Researcher: The target is a hemerythrin-like domain-containing protein from Salinisphaera.

Target sequence: MHDISEALRLPNRETLPPEIAFLRERYPKSRWQVHENYGELAAFWLEVHDSLRAQGGALQRMAREFREGERGGATAFQRTFMPRLGHYLQHLEGHHHIEDAHYFPRVRALDRRMRVGFDLLENDHEIIQAAVLHAADSARALMQALARGEDAGRFAADDYIADADRLLALLAQHLTDEEDLVIPGMLEYTERPLR

Starting minibinder: DDEIFFFLLKIVADYYYNAFLAFAEDGMEGVLKLYSKDEIKLIKKVSKIVLKSDSWDDFSEEDKEFLRKAYKILKKIRQ

Computed backbone of the complex, before any changes:
């Protein structure tokens, strides 16, 4: 069994080592879209990730605006926040499930040098899922506090915001590292094997 | 107006999830069974607008008019 070093675990990772992101220098990000093998899957993958980043950021701004804004915003926040968060977390979990079940095995098979990187990325999904559950718990506590009053809700929002900040930081690092393996892999070996 | 905004955000999120799953199963042919090319173009334009802001009131009047038109079209398709 290959042990993941502590420095490479998602909470501690700042960048993938060059031996793991072994195609990154050959395929710099600025030249992805002009490469002859850049196709519909690469473009779509990046669009999905941009949507996950943007929607996570929007939810975080919504929570901060409630916490820091004028009194009287609790009803509007309560009406829209929880359904939107639930939908987002469901889609994030589903996105990683599709990757683990379909895409990651196929990218891993492109080159033996992909194995360590995809072991890391699969472990990232477990770490992110734990952070998702933690943020969902603090969001539930926030909604319960709001039922007692706006002041209780605004106090409880601090815990949720901290949990959501951690989740989004983990996700940001994970998505960047995944892109640095997946997109160059598709440019090197074409998109056909991933279909 | 918040109803329009929330509906459009849901449509955008659903598209990226459902299309990612459909692409895994049947490639672009799978995506096109669920979403026409015209619908995909509209959803992508909506996405660029709705994902930049946190509330309906943040949008320009020009963007609000576009989003209302998109809402009518997408609601009819996606009910």

Modeller: Every structure and change in binding here is predicted, not measured.

Researcher: Is predicted binding diminished with arginine in place of the binder's Met28?

Modeller: Yes, diminished, so the starting design remains the incumbent. Methionine rests against the target's Glu40, and arginine keeps that contact while adding a salt bridge. The contacts don't explain the decline.

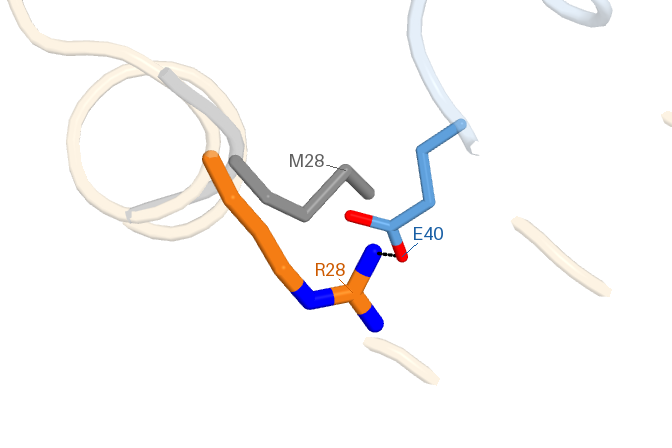
Arginine in place of Met28 beside target Glu40, with the old side chain gray, the new one orange and the target blue. Dashes in these pictures mark polar contacts in a single prediction; the description keeps to bonds found in a majority of the models.

Researcher: Does isoleucine in place of Phe20 favour or disfavour modelled binding?

Modeller: It strongly disfavours it. On the binder's first helix, Phe20 nestles among the target's Phe44, Trp45, Val48, His95, Ile98, Glu99 and Tyr103. Isoleucine reaches only target Leu41 and Tyr103, probably leaving this largely hydrophobic pocket underfilled.

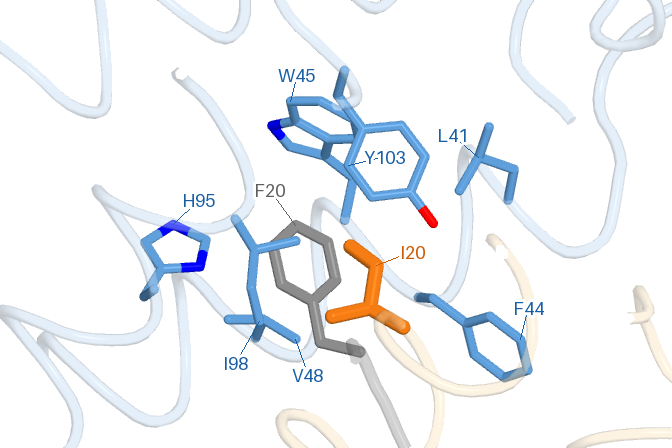
Isoleucine in place of Phe20, with target Leu41, Phe44, Trp45 and Tyr103.

Researcher: Is the mutant with tryptophan in place of Tyr17 and phenylalanine in place of Asp54 a weaker or stronger predicted partner?

Modeller: Weaker, it appears. Tryptophan meets the same target residues as tyrosine: His91, Gly94 and Ile98. In a binder loop, Phe54 touches more of the target but gives up a salt bridge to its Arg61. Either substitution could be responsible.

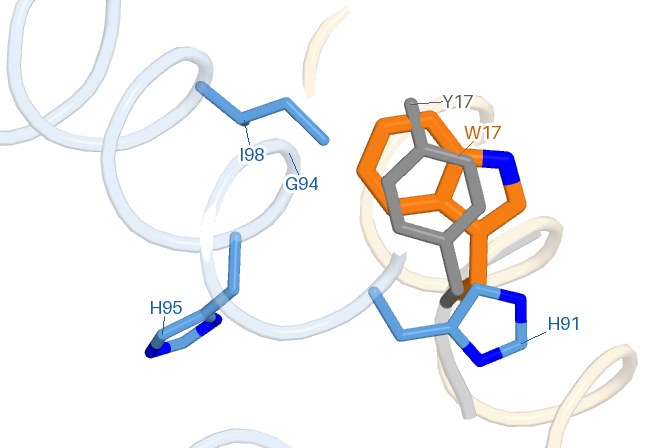
Tryptophan in place of Tyr17, with target His91, Gly94 and Ile98.

Researcher: If the binder carried methionine in place of Phe23, would its computed binding get stronger?

Modeller: Yes, it would, and this mutant becomes the incumbent. Phenylalanine lies against the target's Glu40, Leu41 and Phe44. Methionine keeps Phe44 and gains a backbone hydrogen bond with target Arg195. A flexible chain may fit here more easily than a rigid ring.

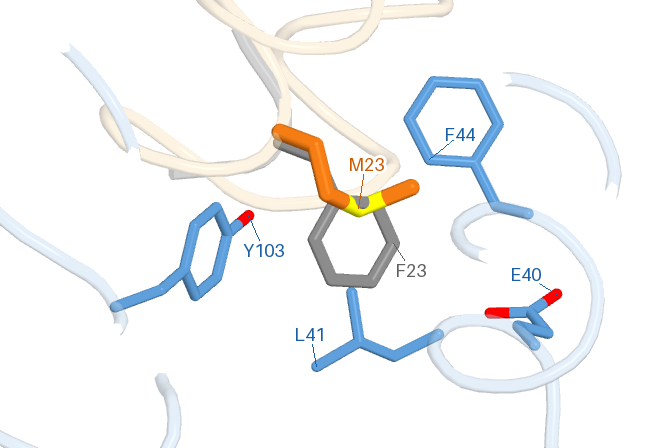
Methionine in place of Phe23, with target Glu40, Leu41 and Phe44.

Researcher: Is predicted binding lost with threonine in place of Tyr17 and alanine in place of Lys44?

Modeller: No, it's preserved, and the incumbent stays. Threonine only grazes the target's His91 and Ile98, and alanine removes the third helix's salt bridge to target Glu47. The binder shifts, making new contacts with target Ala58 and Arg61 that may compensate.

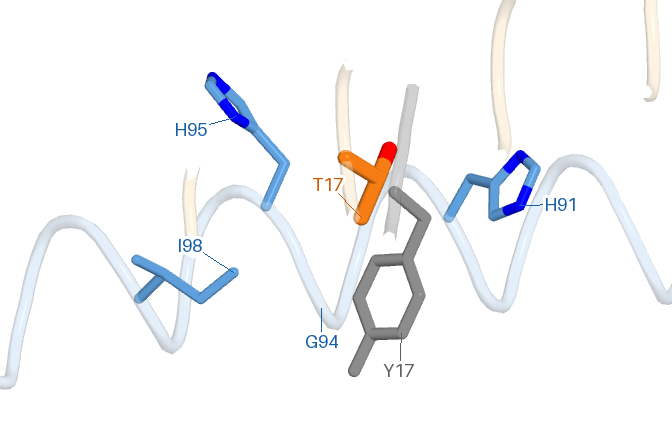
Threonine in place of Tyr17, with target His91, Gly94 and Ile98.

Researcher: Is phenylalanine in place of Met23, with tryptophan in place of Asp26, expected to enhance or reduce affinity?

Modeller: It is expected to reduce it. Phe23 touches target Leu41 instead of Phe44 and Arg195, while Trp26 finds no lasting partner. That fits the earlier preference for methionine, though tryptophan may contribute.

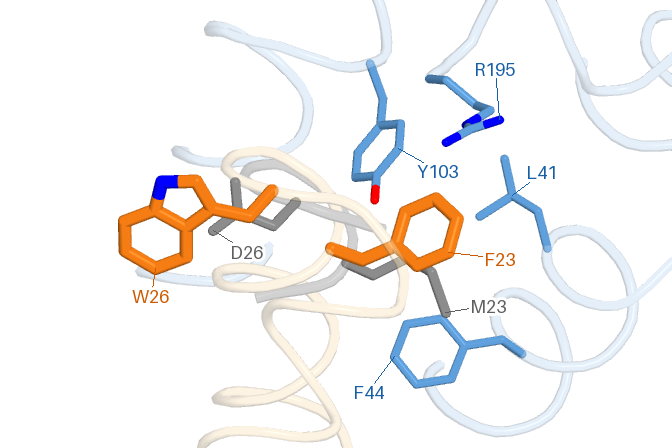
Phenylalanine in place of Met23 and tryptophan in place of Asp26, with target Leu41, Phe44 and Arg195.

Researcher: Is modelled binding diminished with alanine in place of Asp26?

Modeller: Yes, greatly. The mutant cannot be placed reliably on the target. Asp26 only brushes the target's Arg195, so its contacts don't account for so large an effect.

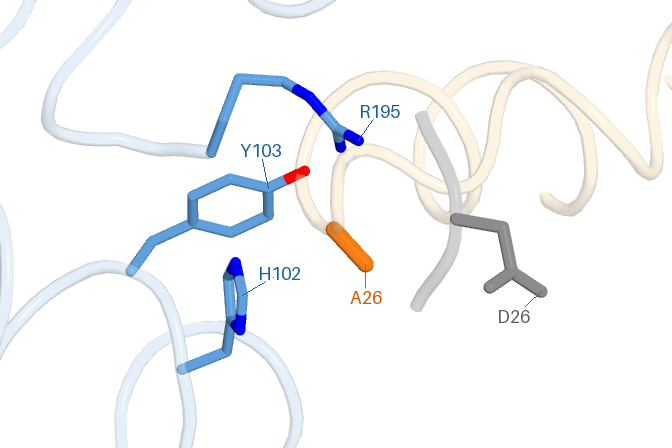
Alanine in place of Asp26, laid onto the incumbent's pose, with target His102, Tyr103 and Arg195.

Researcher: Does leucine in place of Tyr16 favour or disfavour predicted binding?

Modeller: It disfavours it heavily. Tyrosine lies across the target's Glu47, Val48 and Ser51, whereas leucine yields no dependable arrangement of the complex. This partly polar patch may prefer a ring with a polar group.

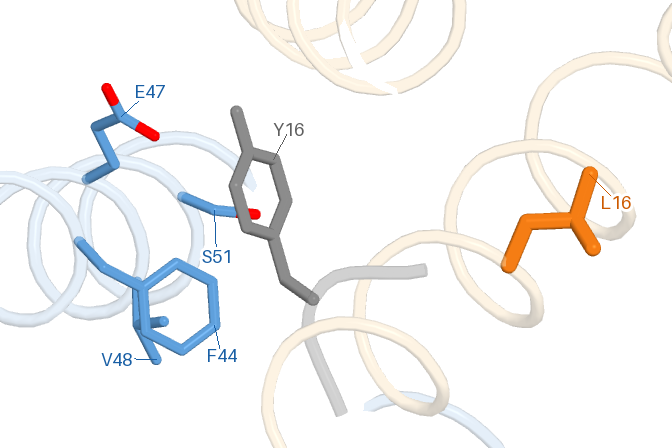
Leucine in place of Tyr16, laid onto the incumbent's pose, with target Phe44, Glu47, Val48 and Ser51.

Researcher: With leucine in place of Phe6, is the binder a weaker or stronger predicted partner?

Modeller: Stronger, it appears, so Leu6 joins Met23 in the incumbent. Phenylalanine touches the target's Pro83 and Arg84, while leucine sits against Thr80 and Pro83. The binder's Asp2 gains a salt bridge to target Arg79, suggesting that the smaller side chain lets this end of the helix settle.

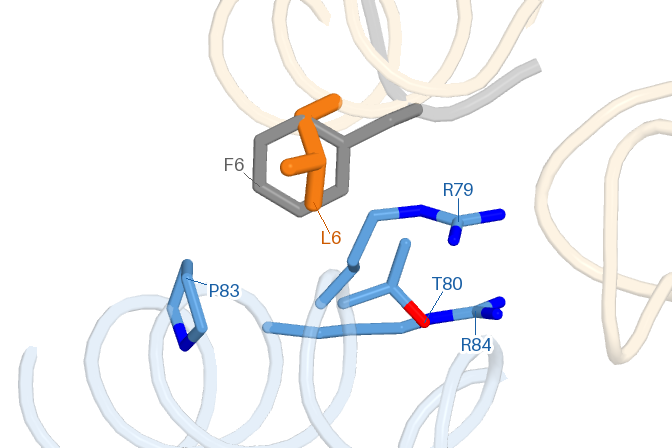
Leucine in place of Phe6, with target Arg79, Thr80, Pro83 and Arg84.

Researcher: If the binder carried glutamate in place of Asp2, would computed binding get stronger?

Modeller: No, it would stay about the same, so Asp2 remains. Both acids pair with the target's Arg79 and touch its Thr80, so the extra length seems to offer little.

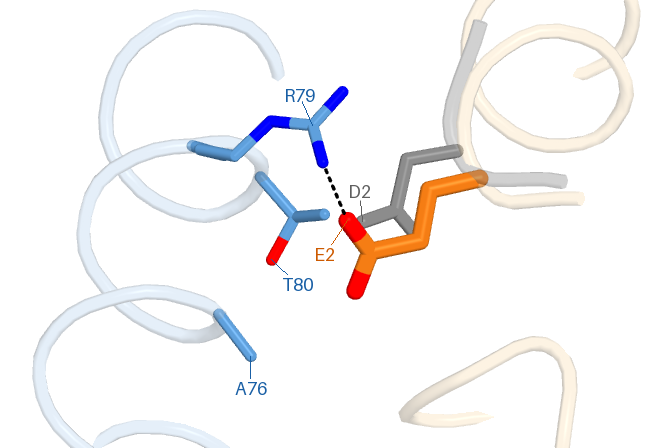
Glutamate in place of Asp2, with target Ala76, Arg79 and Thr80.

Researcher: Is modelled binding lost with isoleucine in place of Tyr16 and tryptophan in place of Phe20?

Modeller: Yes, it declines. Isoleucine keeps the target's Val48 and Ser51 but loses Phe44 and Glu47. Tryptophan still occupies the pocket and hydrogen-bonds to target His95. The losses at binder position 16 are a plausible cause, but the substitutions can't be separated.

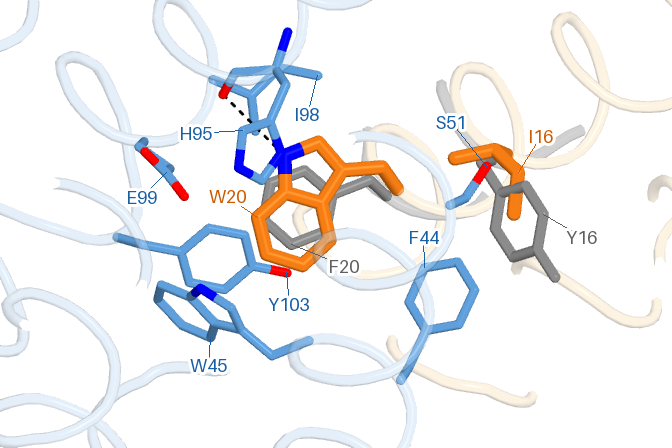
Tryptophan in place of Phe20 and isoleucine in place of Tyr16, with target Phe44, Trp45, Ser51 and His95.

Researcher: Is serine in place of Leu6, with valine in place of Phe20, expected to enhance or reduce affinity?

Modeller: A reduction is expected. Serine lets go of the target's Thr80 and Pro83, and valine falls short of its Trp45, His95, Glu99 and Tyr103. Both remove hydrophobic surface, so both may matter.

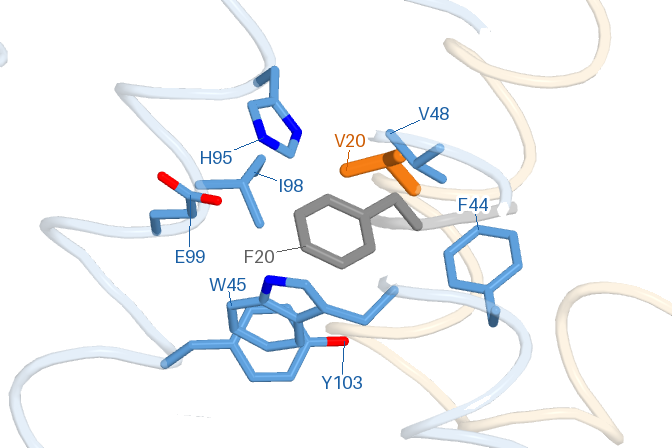
Valine in place of Phe20, with target Phe44, Trp45, Val48 and Ile98.

Researcher: Is predicted binding diminished with isoleucine in place of Phe20 and valine in place of Ala24?

Modeller: Yes, sharply. Isoleucine retains only Phe44, Ile98 and Tyr103 of the target's pocket. Valine still touches target His102 and Tyr103, but without alanine's backbone hydrogen bonds. Given its earlier result alone, isoleucine could explain much of the drop.

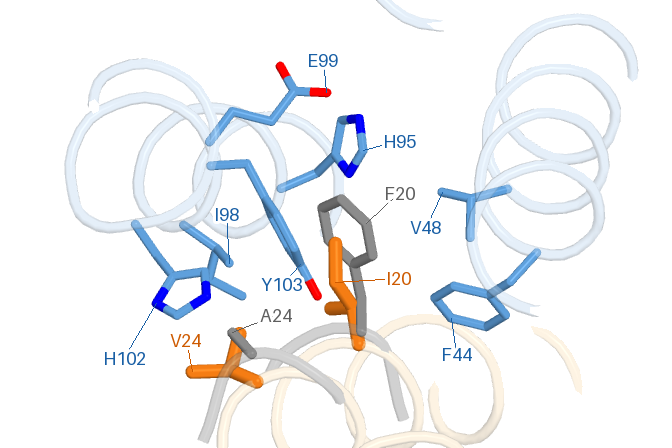
Isoleucine in place of Phe20 and valine in place of Ala24, with target Phe44, Ile98, His102 and Tyr103.

Researcher: Does aspartate in place of Tyr17 favour or disfavour computed binding?

Modeller: Neither, it seems, and Tyr17 stays. Aspartate gives up the target's Gly94 and Ile98 but hydrogen-bonds to its His91, as the binder's Asp14 stops doing so. A ring appears dispensable here.

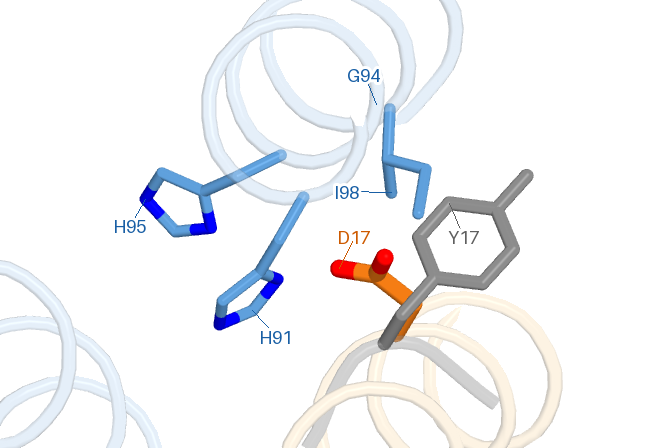
Aspartate in place of Tyr17, with target His91, Gly94 and Ile98.

Researcher: Is the mutant with asparagine in place of Lys10 a weaker or stronger predicted partner?

Modeller: Weaker, it appears. Asparagine keeps lysine's contact with target His87 and adds a hydrogen bond. However, the binder's Asp2 and Leu6 leave target Thr80, and Leu6 also leaves Pro83, which may outweigh that gain.

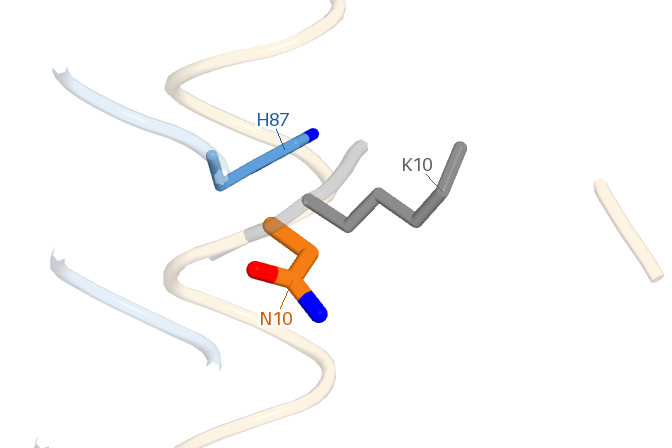
Asparagine in place of Lys10, with target His87.

Researcher: If the binder carried histidine in place of Tyr16 and tyrosine in place of Ser55, would modelled binding get stronger?

Modeller: Yes, it would, and both enter the incumbent. Histidine keeps the target's Phe44 and Val48, trades Ser51 for His91 and hydrogen-bonds to Glu47. In the binder's loop, Ser55 has no stable partner, whereas tyrosine reaches target Met62, Arg71, Ala76 and Phe77. The gain could come from either substitution or both.

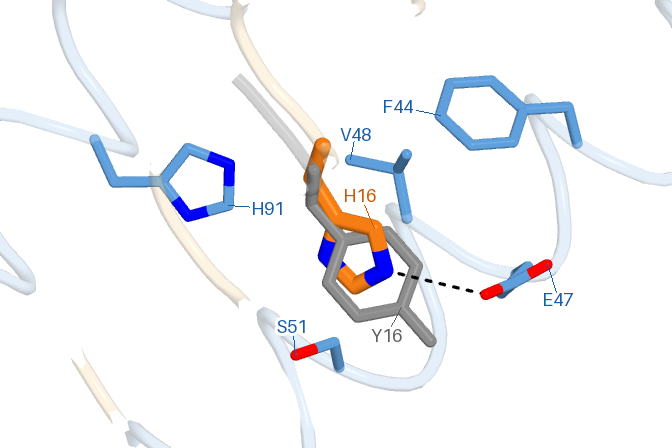
Histidine in place of Tyr16, with target Phe44, Glu47, Val48 and His91.

Researcher: Which design is best overall?

Modeller: That one, which is predicted to bind far better than the start. It carries leucine in place of Phe6, histidine in place of Tyr16, methionine in place of Phe23 and tyrosine in place of Ser55.

Its sequence: DDEIFLFLLKIVADYHYNAFLAMAEDGMEGVLKLYSKDEIKLIKKVSKIVLKSDYWDDFSEEDKEFLRKAYKILKKIRQ

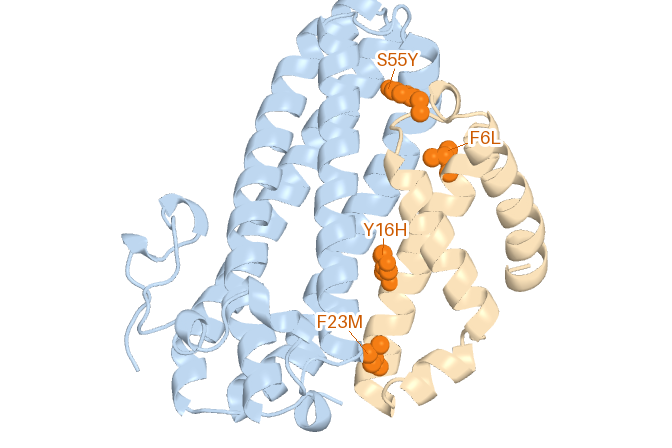
The whole final complex, with the target pale blue, the binder pale orange and side chains that differ from the start as orange spheres.

Researcher: What does this target want from a binder?

Modeller: The predictions favour a helix anchored by phenylalanine at binder position 20, in the pocket around target Phe44, Trp45, Ile98 and Tyr103. Along that helix, they favour a polar ring at 16, near target Glu47, and leucine at 6 and methionine at 23 over phenylalanine. Lys10 and Asp26 are worth keeping, while position 2 accepts either acid and 17 tolerates smaller polar residues. Tyrosine at 55 extends the interface toward target Phe77, though its support comes only alongside His16.

They argue against smaller aliphatic side chains at binder positions 16 and 20, and against alanine at 26. They also caution against judging a substitution by one new polar contact: the binder's Arg28 and Asn10 each add one, yet both weaken predicted binding.